Designing a minibinder for a bacterial DUF2155 domain protein

The site on this bacterial DUF2155 domain-containing protein posed a mixed chemical problem. Its strands and loops placed aromatic and methionine side chains, which favor burial, beside polar backbone groups, which need hydrogen-bond partners once water is displaced. The 93-residue minibinder had to accommodate both with a four-stranded sheet. All structures and binding changes described here came from computation, and none was observed experimentally.

Target sequence: MVHQVISVSFLASVLSACQERTEKPHDKLQPSTSHRTTKEKTVIVPPDVIRRWKAVRIAVIDKTRGTENIYVVPIGATFPVPSSALSITVEAFLPAFTMEGATITTSSNELVNPGAKVRISEHGSTVFQGWLFSKFPNTHAVTNPKYGFSLIGVVPASR

Starting binder: MSINYIYEAPNLTEEEAIEIAKEAFSEFGLEDLIEEVKEKIEEVKKKGLVTFEAKKVEDGNAYSVIIMIQYDKKNDSIDFFLQILESESEEEQ

Folding the sequences together gives this model.
Amino acid sequence: MVHQVISVSFLASVLSACQERTEKPHDKLQPSTSHRTTKEKTVIVPPDVIRRWKAVRIAVIDKTRGTENIYVVPIGATFPVPSSALSITVEAFLPAFTMEGATITTSSNELVNPGAKVRISEHGSTVFQGWLFSKFPNTHAVTNPKYGFSLIGVVPASR
Amino acid sequence: MSINYIYEAPNLTEEEAIEIAKEAFSEFGLEDLIEEVKEKIEEVKKKGLVTFEAKKVEDGNAYSVIIMIQYDKKNDSIDFFLQILESESEEEQ
């Protein structure tokens, strides 16, 4: 990428003049009403969601090979991605991602804002731990030099 | 190496949500995203939930940001979710 204009949904590129590590002025600044955390909110998945949805469809883009493959990953399982050192664990799925105070849950069992909480590792080292949202399929476009991951669908449980 | 940071805060006023976003963004040089946060906050009482995504590459680091802002009618307040993925943006060589 010669220029980052394409990947920015918003603001102009930054002047790269910074050779010094400018001290970020955030000494003991604390939010007045919150605490930041690297941990997730409490996730509550209603039983009817667990009964209805068994797996998610995750597209894995291999940027080195120029390929894209779609895998069906069972919810709650760790899935080794074929022909790679990748492993995907899908910890939870919410068809309609919503927040209720300190909890993350779903507002319905309809696919109106699908989100999957995942852990992805390469050679046993975590390369992503967080949420994939079907609305934002390009989450990894600029942050992983080898792979992109996107939630592109969900598989209902067979009855 | 990629590092995920998740910021969450319930029961916020609009001003508090903006300040939390400012602090989180300042840690990563993402302050230019604040104007869109303000815009989404203005929308949230009508829409209930507003979301947006941004990407930025700066000084050898790459950032992917997902923001969800939700109006909590029960408490007349804002719930805020921010996911920042930070990694080194070394190009394939």

Each design introduced replacements into the template, the best binder up to that point, and was compared with it.

Design 1. With p.Tyr7Leu/p.Ser64His/p.Phe81Met, predicted affinity decreased. Binder Phe81 had rested against target Phe97, Met99, Ile104, Trp131 and Phe133, whereas methionine reached only Met99 and Phe133. His64 still touched target Thr139 but lacked serine's hydrogen bond to its backbone, and Leu7 only grazed target Thr38. Losing either the broad aromatic ring or the hydrogen bond could have been responsible.

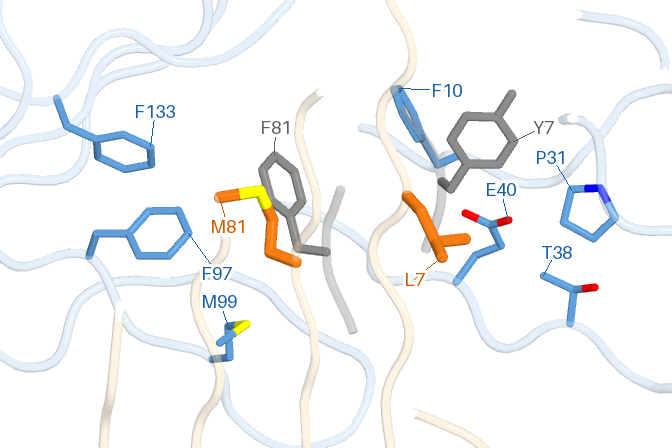
Binder p.Phe81Met and p.Tyr7Leu with target Thr38, Phe97, Met99 and Phe133; old side chains are gray, new ones orange and target residues blue. Only one of the repeated predictions is pictured each time, with dashes for its possible hydrogen bonds; a bond that most other predictions lack is treated as absent in the text.

Design 2. The pair p.Tyr7Lys/p.Asp79Ile gave a predicted loss. Neither residue at binder position 7 made steady target contact, and Ile79, on the fourth strand, touched target Met99 as aspartate had. The binder shifted, gaining some contacts but losing the hydrogen bond from its Gln70 to the Met99 backbone, which may have mattered more.

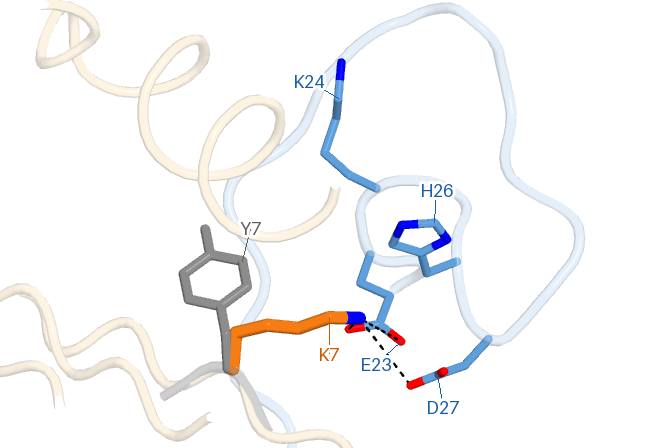
Binder p.Tyr7Lys with target Glu23, Lys24, His26 and Asp27, the old binder overlaid on the new pose.

Design 3. Combining p.Glu16Leu/p.Glu36Arg/p.Glu53Lys caused a large predicted loss. Binder Glu16 had touched target Thr33 and Glu53 had lain against target Phe136, while helical Glu36 had no stable contact. The variant could not be placed reliably on the target. Removing three negative charges and adding two positive ones may have upset the binder's electrostatics.

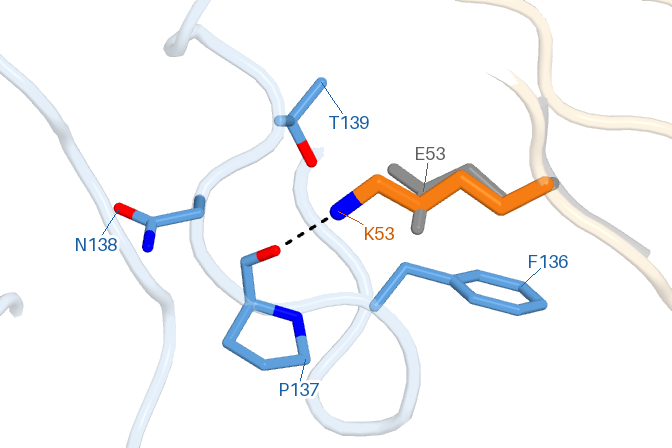
Binder p.Glu53Lys with target Phe136, Pro137, Asn138 and Thr139.

Design 4. A binder carrying p.Ile20Leu/p.Gln83Ser was predicted to bind far more weakly, and its position was uncertain. Binder Ile20 had only brushed target Pro31, but Gln83, on the fourth strand, had lain against target Trp131 and hydrogen-bonded to its backbone. Serine was probably too short for that job, although the two effects were not separated.

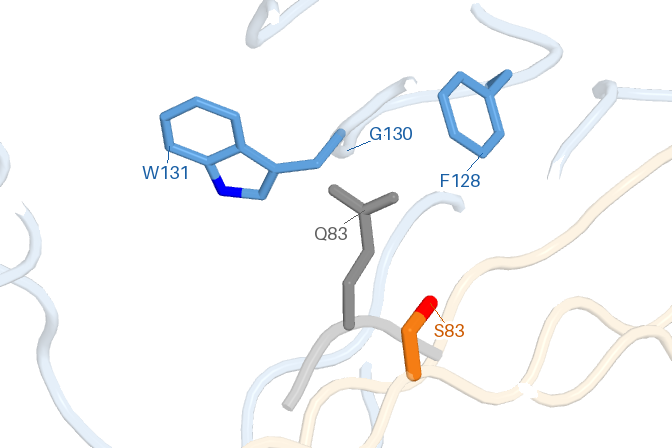
Binder p.Gln83Ser with target Phe128, Gly130 and Trp131.

Design 5. On its own, p.Asp79Trp sharply decreased predicted affinity. Binder Asp79 had sat against target Met99, and no dependable complex emerged with tryptophan there. The bulky indole may have crowded a target residue that binder Gln70 and Phe81 also contacted.

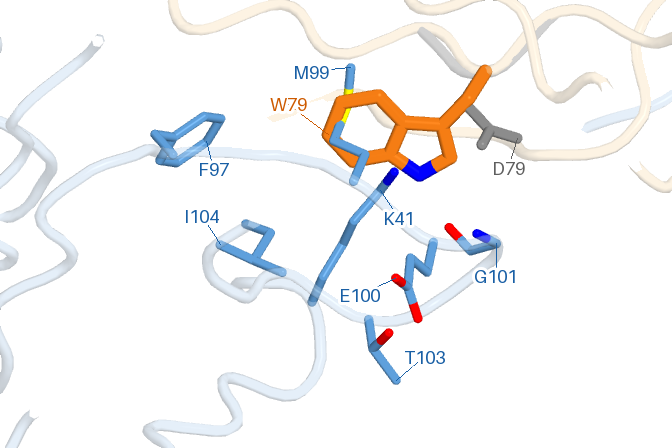
Binder p.Asp79Trp overlaid on the template's pose, with target Phe97, Met99, Glu100 and Gly101.

Design 6. For p.Leu33Asn/p.Asp79Lys/p.Phe80Lys, the predicted loss was large. No reliable binding arrangement remained. Binder Leu33 and Phe80 had made little or no target contact, so making them polar may have weakened the binder's own core. Reversing the charge at position 79, beside target Met99, was another possible cause.

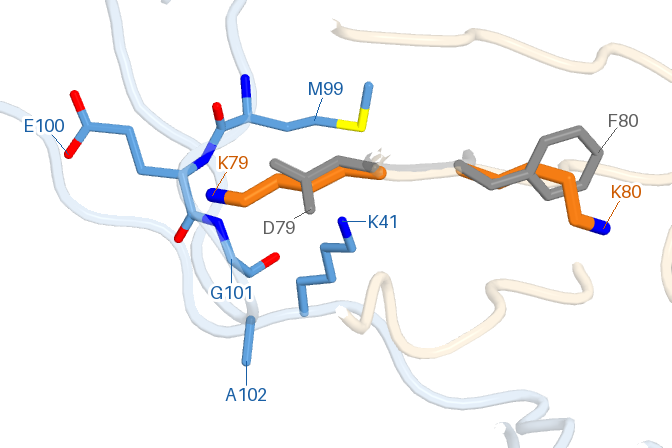
Binder p.Asp79Lys and p.Phe80Lys overlaid on the template's pose, with target Lys41, Met99 and Glu100.

Design 7. Predicted affinity decreased with p.Glu53Tyr. Glutamate on the binder's second strand had leaned on target Phe136, but tyrosine met target Thr139 instead of pairing with that ring. Binder Lys55 also lost its hydrogen bond to the target Asn138 backbone and its contacts with Asn138 and Ala141. The larger side chain apparently disturbed the fit along this target loop.

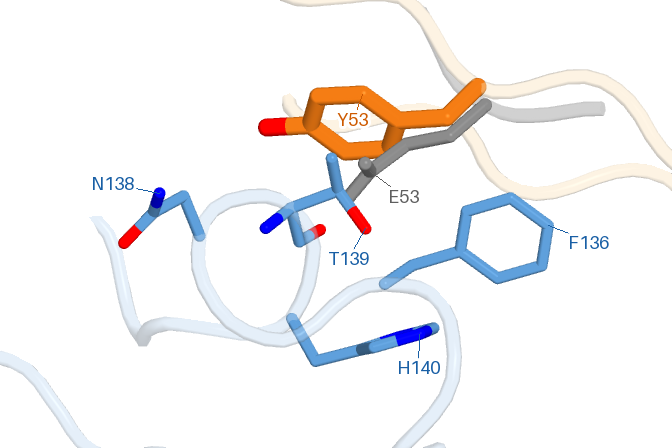
Binder p.Glu53Tyr with target Phe136, Asn138, Thr139 and His140.

Design 8. A binder carrying p.Ile6Leu/p.Glu8His was predicted to bind more tightly, and it became the template. Both first-strand positions changed partners. Position 6 moved from target Glu40 to Thr38 and Trp131, giving leucine an aromatic surface to cover. Position 8 left target Lys41 for Met99, Ala102 and Thr103, and hydrogen-bonded to the Gly101 backbone. Histidine's flat, polar ring plausibly suited that mixed surface, though the gain belonged to the pair.

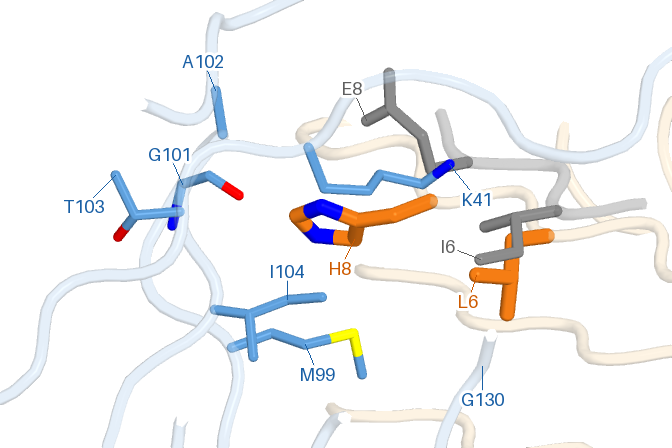
Binder p.Glu8His and p.Ile6Leu with target Lys41, Met99, Gly101, Ala102 and Thr103.

Design 9. The set p.Asn4Thr/p.Tyr7Glu/p.Leu85Ser left predicted affinity about unchanged and was not carried forward. Binder Thr4 touched target Gln129 without asparagine's hydrogen bond to its backbone, and Glu7 just brushed target Lys41. Ser85 retained little of leucine's contact with target Phe128 and Thr143. Those contacts were perhaps dispensable, or their loss was offset.

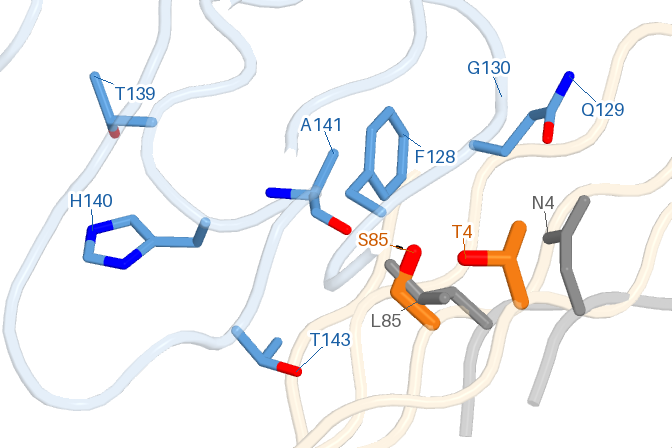
Binder p.Asn4Thr and p.Leu85Ser with target Phe128, Gln129 and Thr143.

Design 10. With p.Met1Ile/p.Thr51Val/p.Gln83Phe came a steep decrease in predicted affinity, and no trustworthy pose. Binder Met1 had touched target Val127, and Thr51 had touched target Phe136. Phenylalanine at position 83 could not reproduce glutamine's hydrogen bond to the target Trp131 backbone, a likely but unisolated cause.

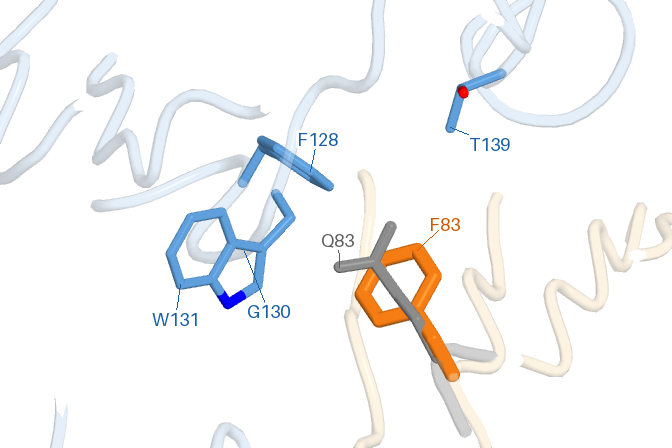
Binder p.Gln83Phe overlaid on the template's pose, with target Phe128, Gly130, Trp131 and Thr139.

Design 11. The single replacement p.Thr51Ala produced a predicted gain and was kept. Alanine on the second strand still touched target Phe136. The complex shifted, bringing binder Asn4, Tyr7 and Ile20 against target Phe128, Pro31 and Leu29, respectively. A small methyl group may have let the sheet settle more comfortably against the Phe136 ring.

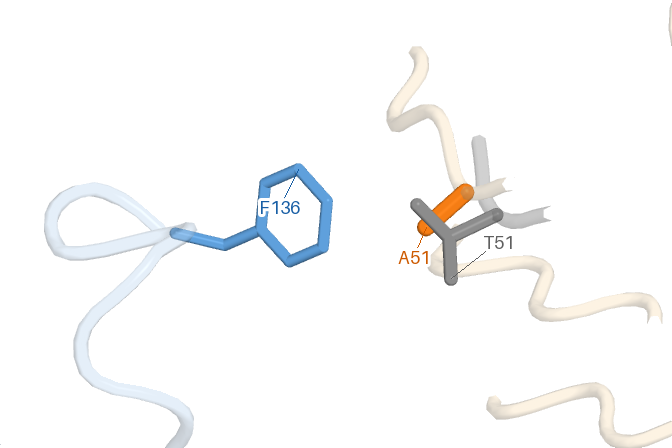
Binder p.Thr51Ala with target Phe136.

Design 12. Introducing p.Ala62Leu/p.Met68Ser led to a large predicted loss, with the binding geometry unresolved. On the third strand, binder Ala62 had fitted against target Val142 and Thr143, and Met68 against target Phe97 and Phe133. Leucine may have crowded the first spot, while short, polar serine may have left the aromatic pair uncovered.

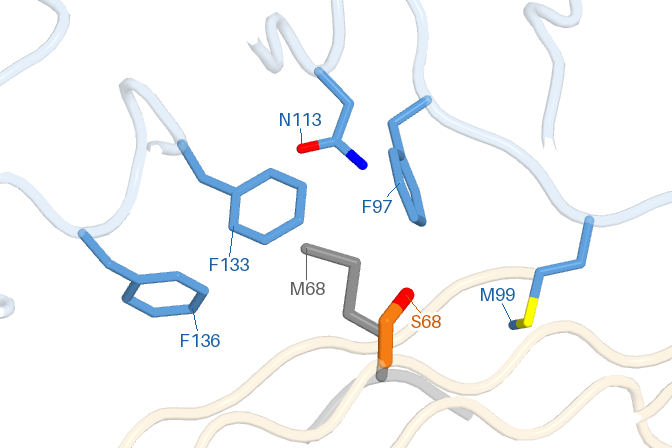
Binder p.Met68Ser overlaid on the template's pose, with target Phe97, Phe133 and Phe136.

Design 13. After p.Gln83Glu alone, the binder was predicted to bind much more weakly. Glutamate kept both the contact with target Trp131 and a hydrogen bond to its backbone, so local contacts did not explain the result. A negative charge may have been costly to bury there. Elsewhere, binder Asn4 and Glu23 lost hydrogen bonds to the target Gln129 backbone and His26, respectively.

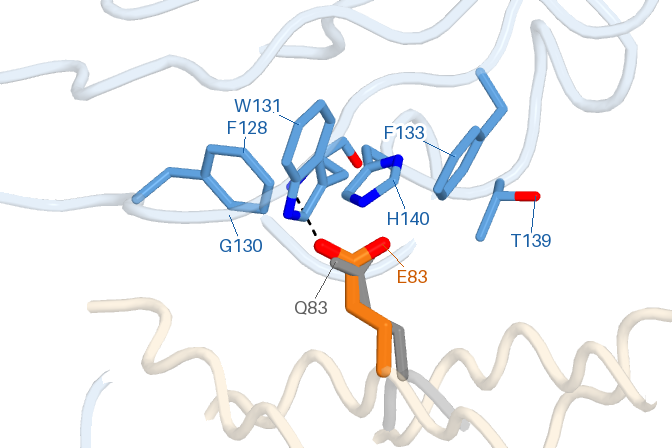
Binder p.Gln83Glu with target Phe128, Trp131 and Phe133.

Design 14. Predicted affinity increased with p.Asn4Thr/p.Ser89Leu/p.Glu92Asn, and all three entered the template. Binder Thr4 gave up contacts with target Ser34 and Phe128 but rested against Gln129 and, this time, kept the hydrogen bond to its backbone. In the binder's tail, Leu89 only skimmed target Val142 and Asn92 found no steady partner. These contacts offered no clear explanation for the gain.

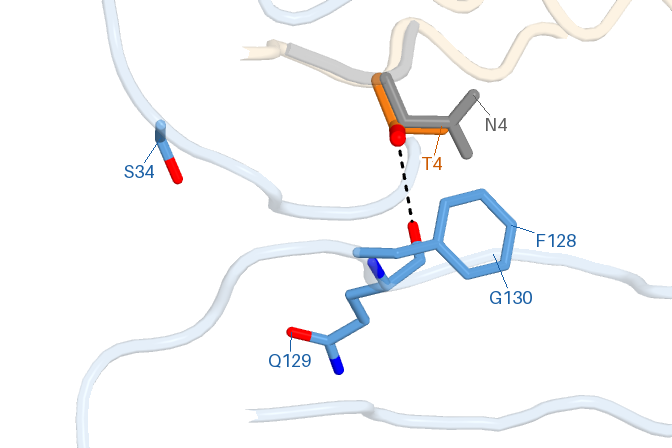
Binder p.Asn4Thr with target Ser34, Phe128, Gln129 and Gly130.

Design 15. The replacement p.His8Gly brought a large predicted loss. Binder His8 had contacted target Met99, Ala102 and Thr103 and hydrogen-bonded to the Gly101 backbone, whereas glycine scarcely reached Met99. This supported a real contribution from histidine in the model, although glycine's flexibility might also have loosened the strand.

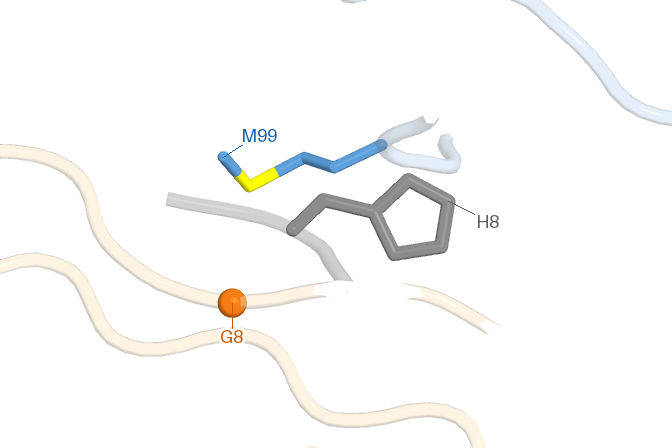
Binder p.His8Gly with target Met99, the old binder overlaid on the new pose.

Design 16. Together, p.Phe81Tyr/p.Gln83Val greatly decreased predicted affinity, leaving no credible placement on the target. Tyrosine added a hydroxyl where binder Phe81 had occupied the hydrophobic patch around target Phe97, Trp131 and Phe133. Valine removed the amide that had bonded to the Trp131 backbone. Either could have been costly.

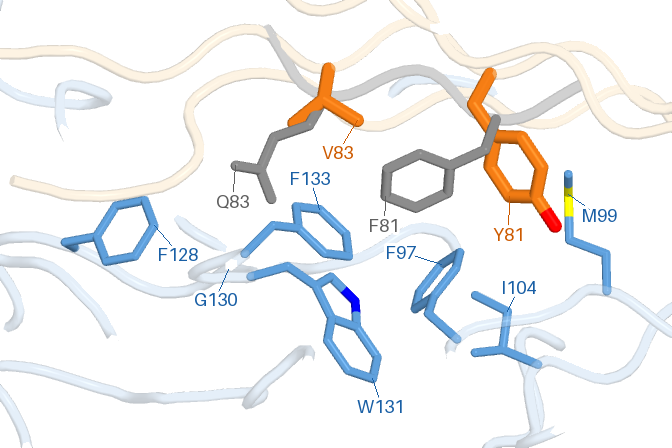
Binder p.Phe81Tyr and p.Gln83Val overlaid on the template's pose, with target Phe97, Met99, Ile104, Trp131 and Phe133.

The best binder was design 14, which carried p.Asn4Thr/p.Ile6Leu/p.Glu8His/p.Thr51Ala/p.Ser89Leu/p.Glu92Asn. It was predicted to bind far more tightly than the starting binder, with a confidently modelled interface.

Final binder: MSITYLYHAPNLTEEEAIEIAKEAFSEFGLEDLIEEVKEKIEEVKKKGLVAFEAKKVEDGNAYSVIIMIQYDKKNDSIDFFLQILESELEENQ

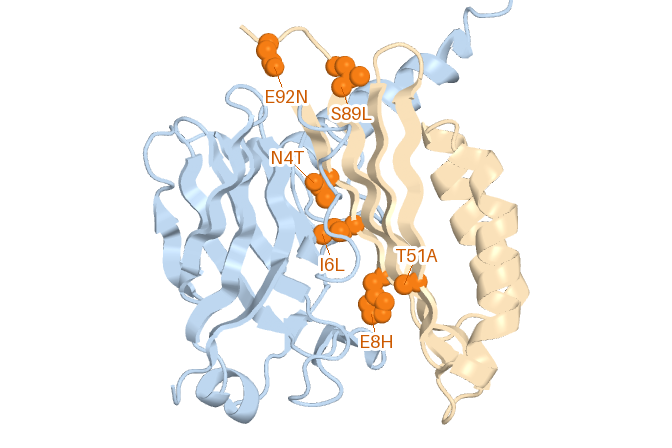
The whole final complex, with the target pale blue, the binder pale orange and side chains that differ from the start as orange spheres.

For this target, the predictions favored a hydrophobic center ringed by hydrogen bonds to the target's backbone. Binder Phe81 and Met68 covered the patch around target Phe97 and Phe133, supported by Ile66, with Leu6 against target Trp131. Around them, binder His8, Thr4, Ser64 and Gln70 bonded to the backbone of target Gly101, Gln129, Thr139 and Met99, respectively. The clearest preferences were for neutral Gln83 at target Trp131, histidine over glycine at position 8, and small Ala51 at target Phe136.

The predictions argued against a negative charge at binder position 83 and bulky aromatics at 53 or 79. With less certainty, because the replacements came in groups, they also disfavored shortening Gln83 or making it nonpolar, changing Phe81, shrinking Met68, and enlarging Ala62 or Ser64.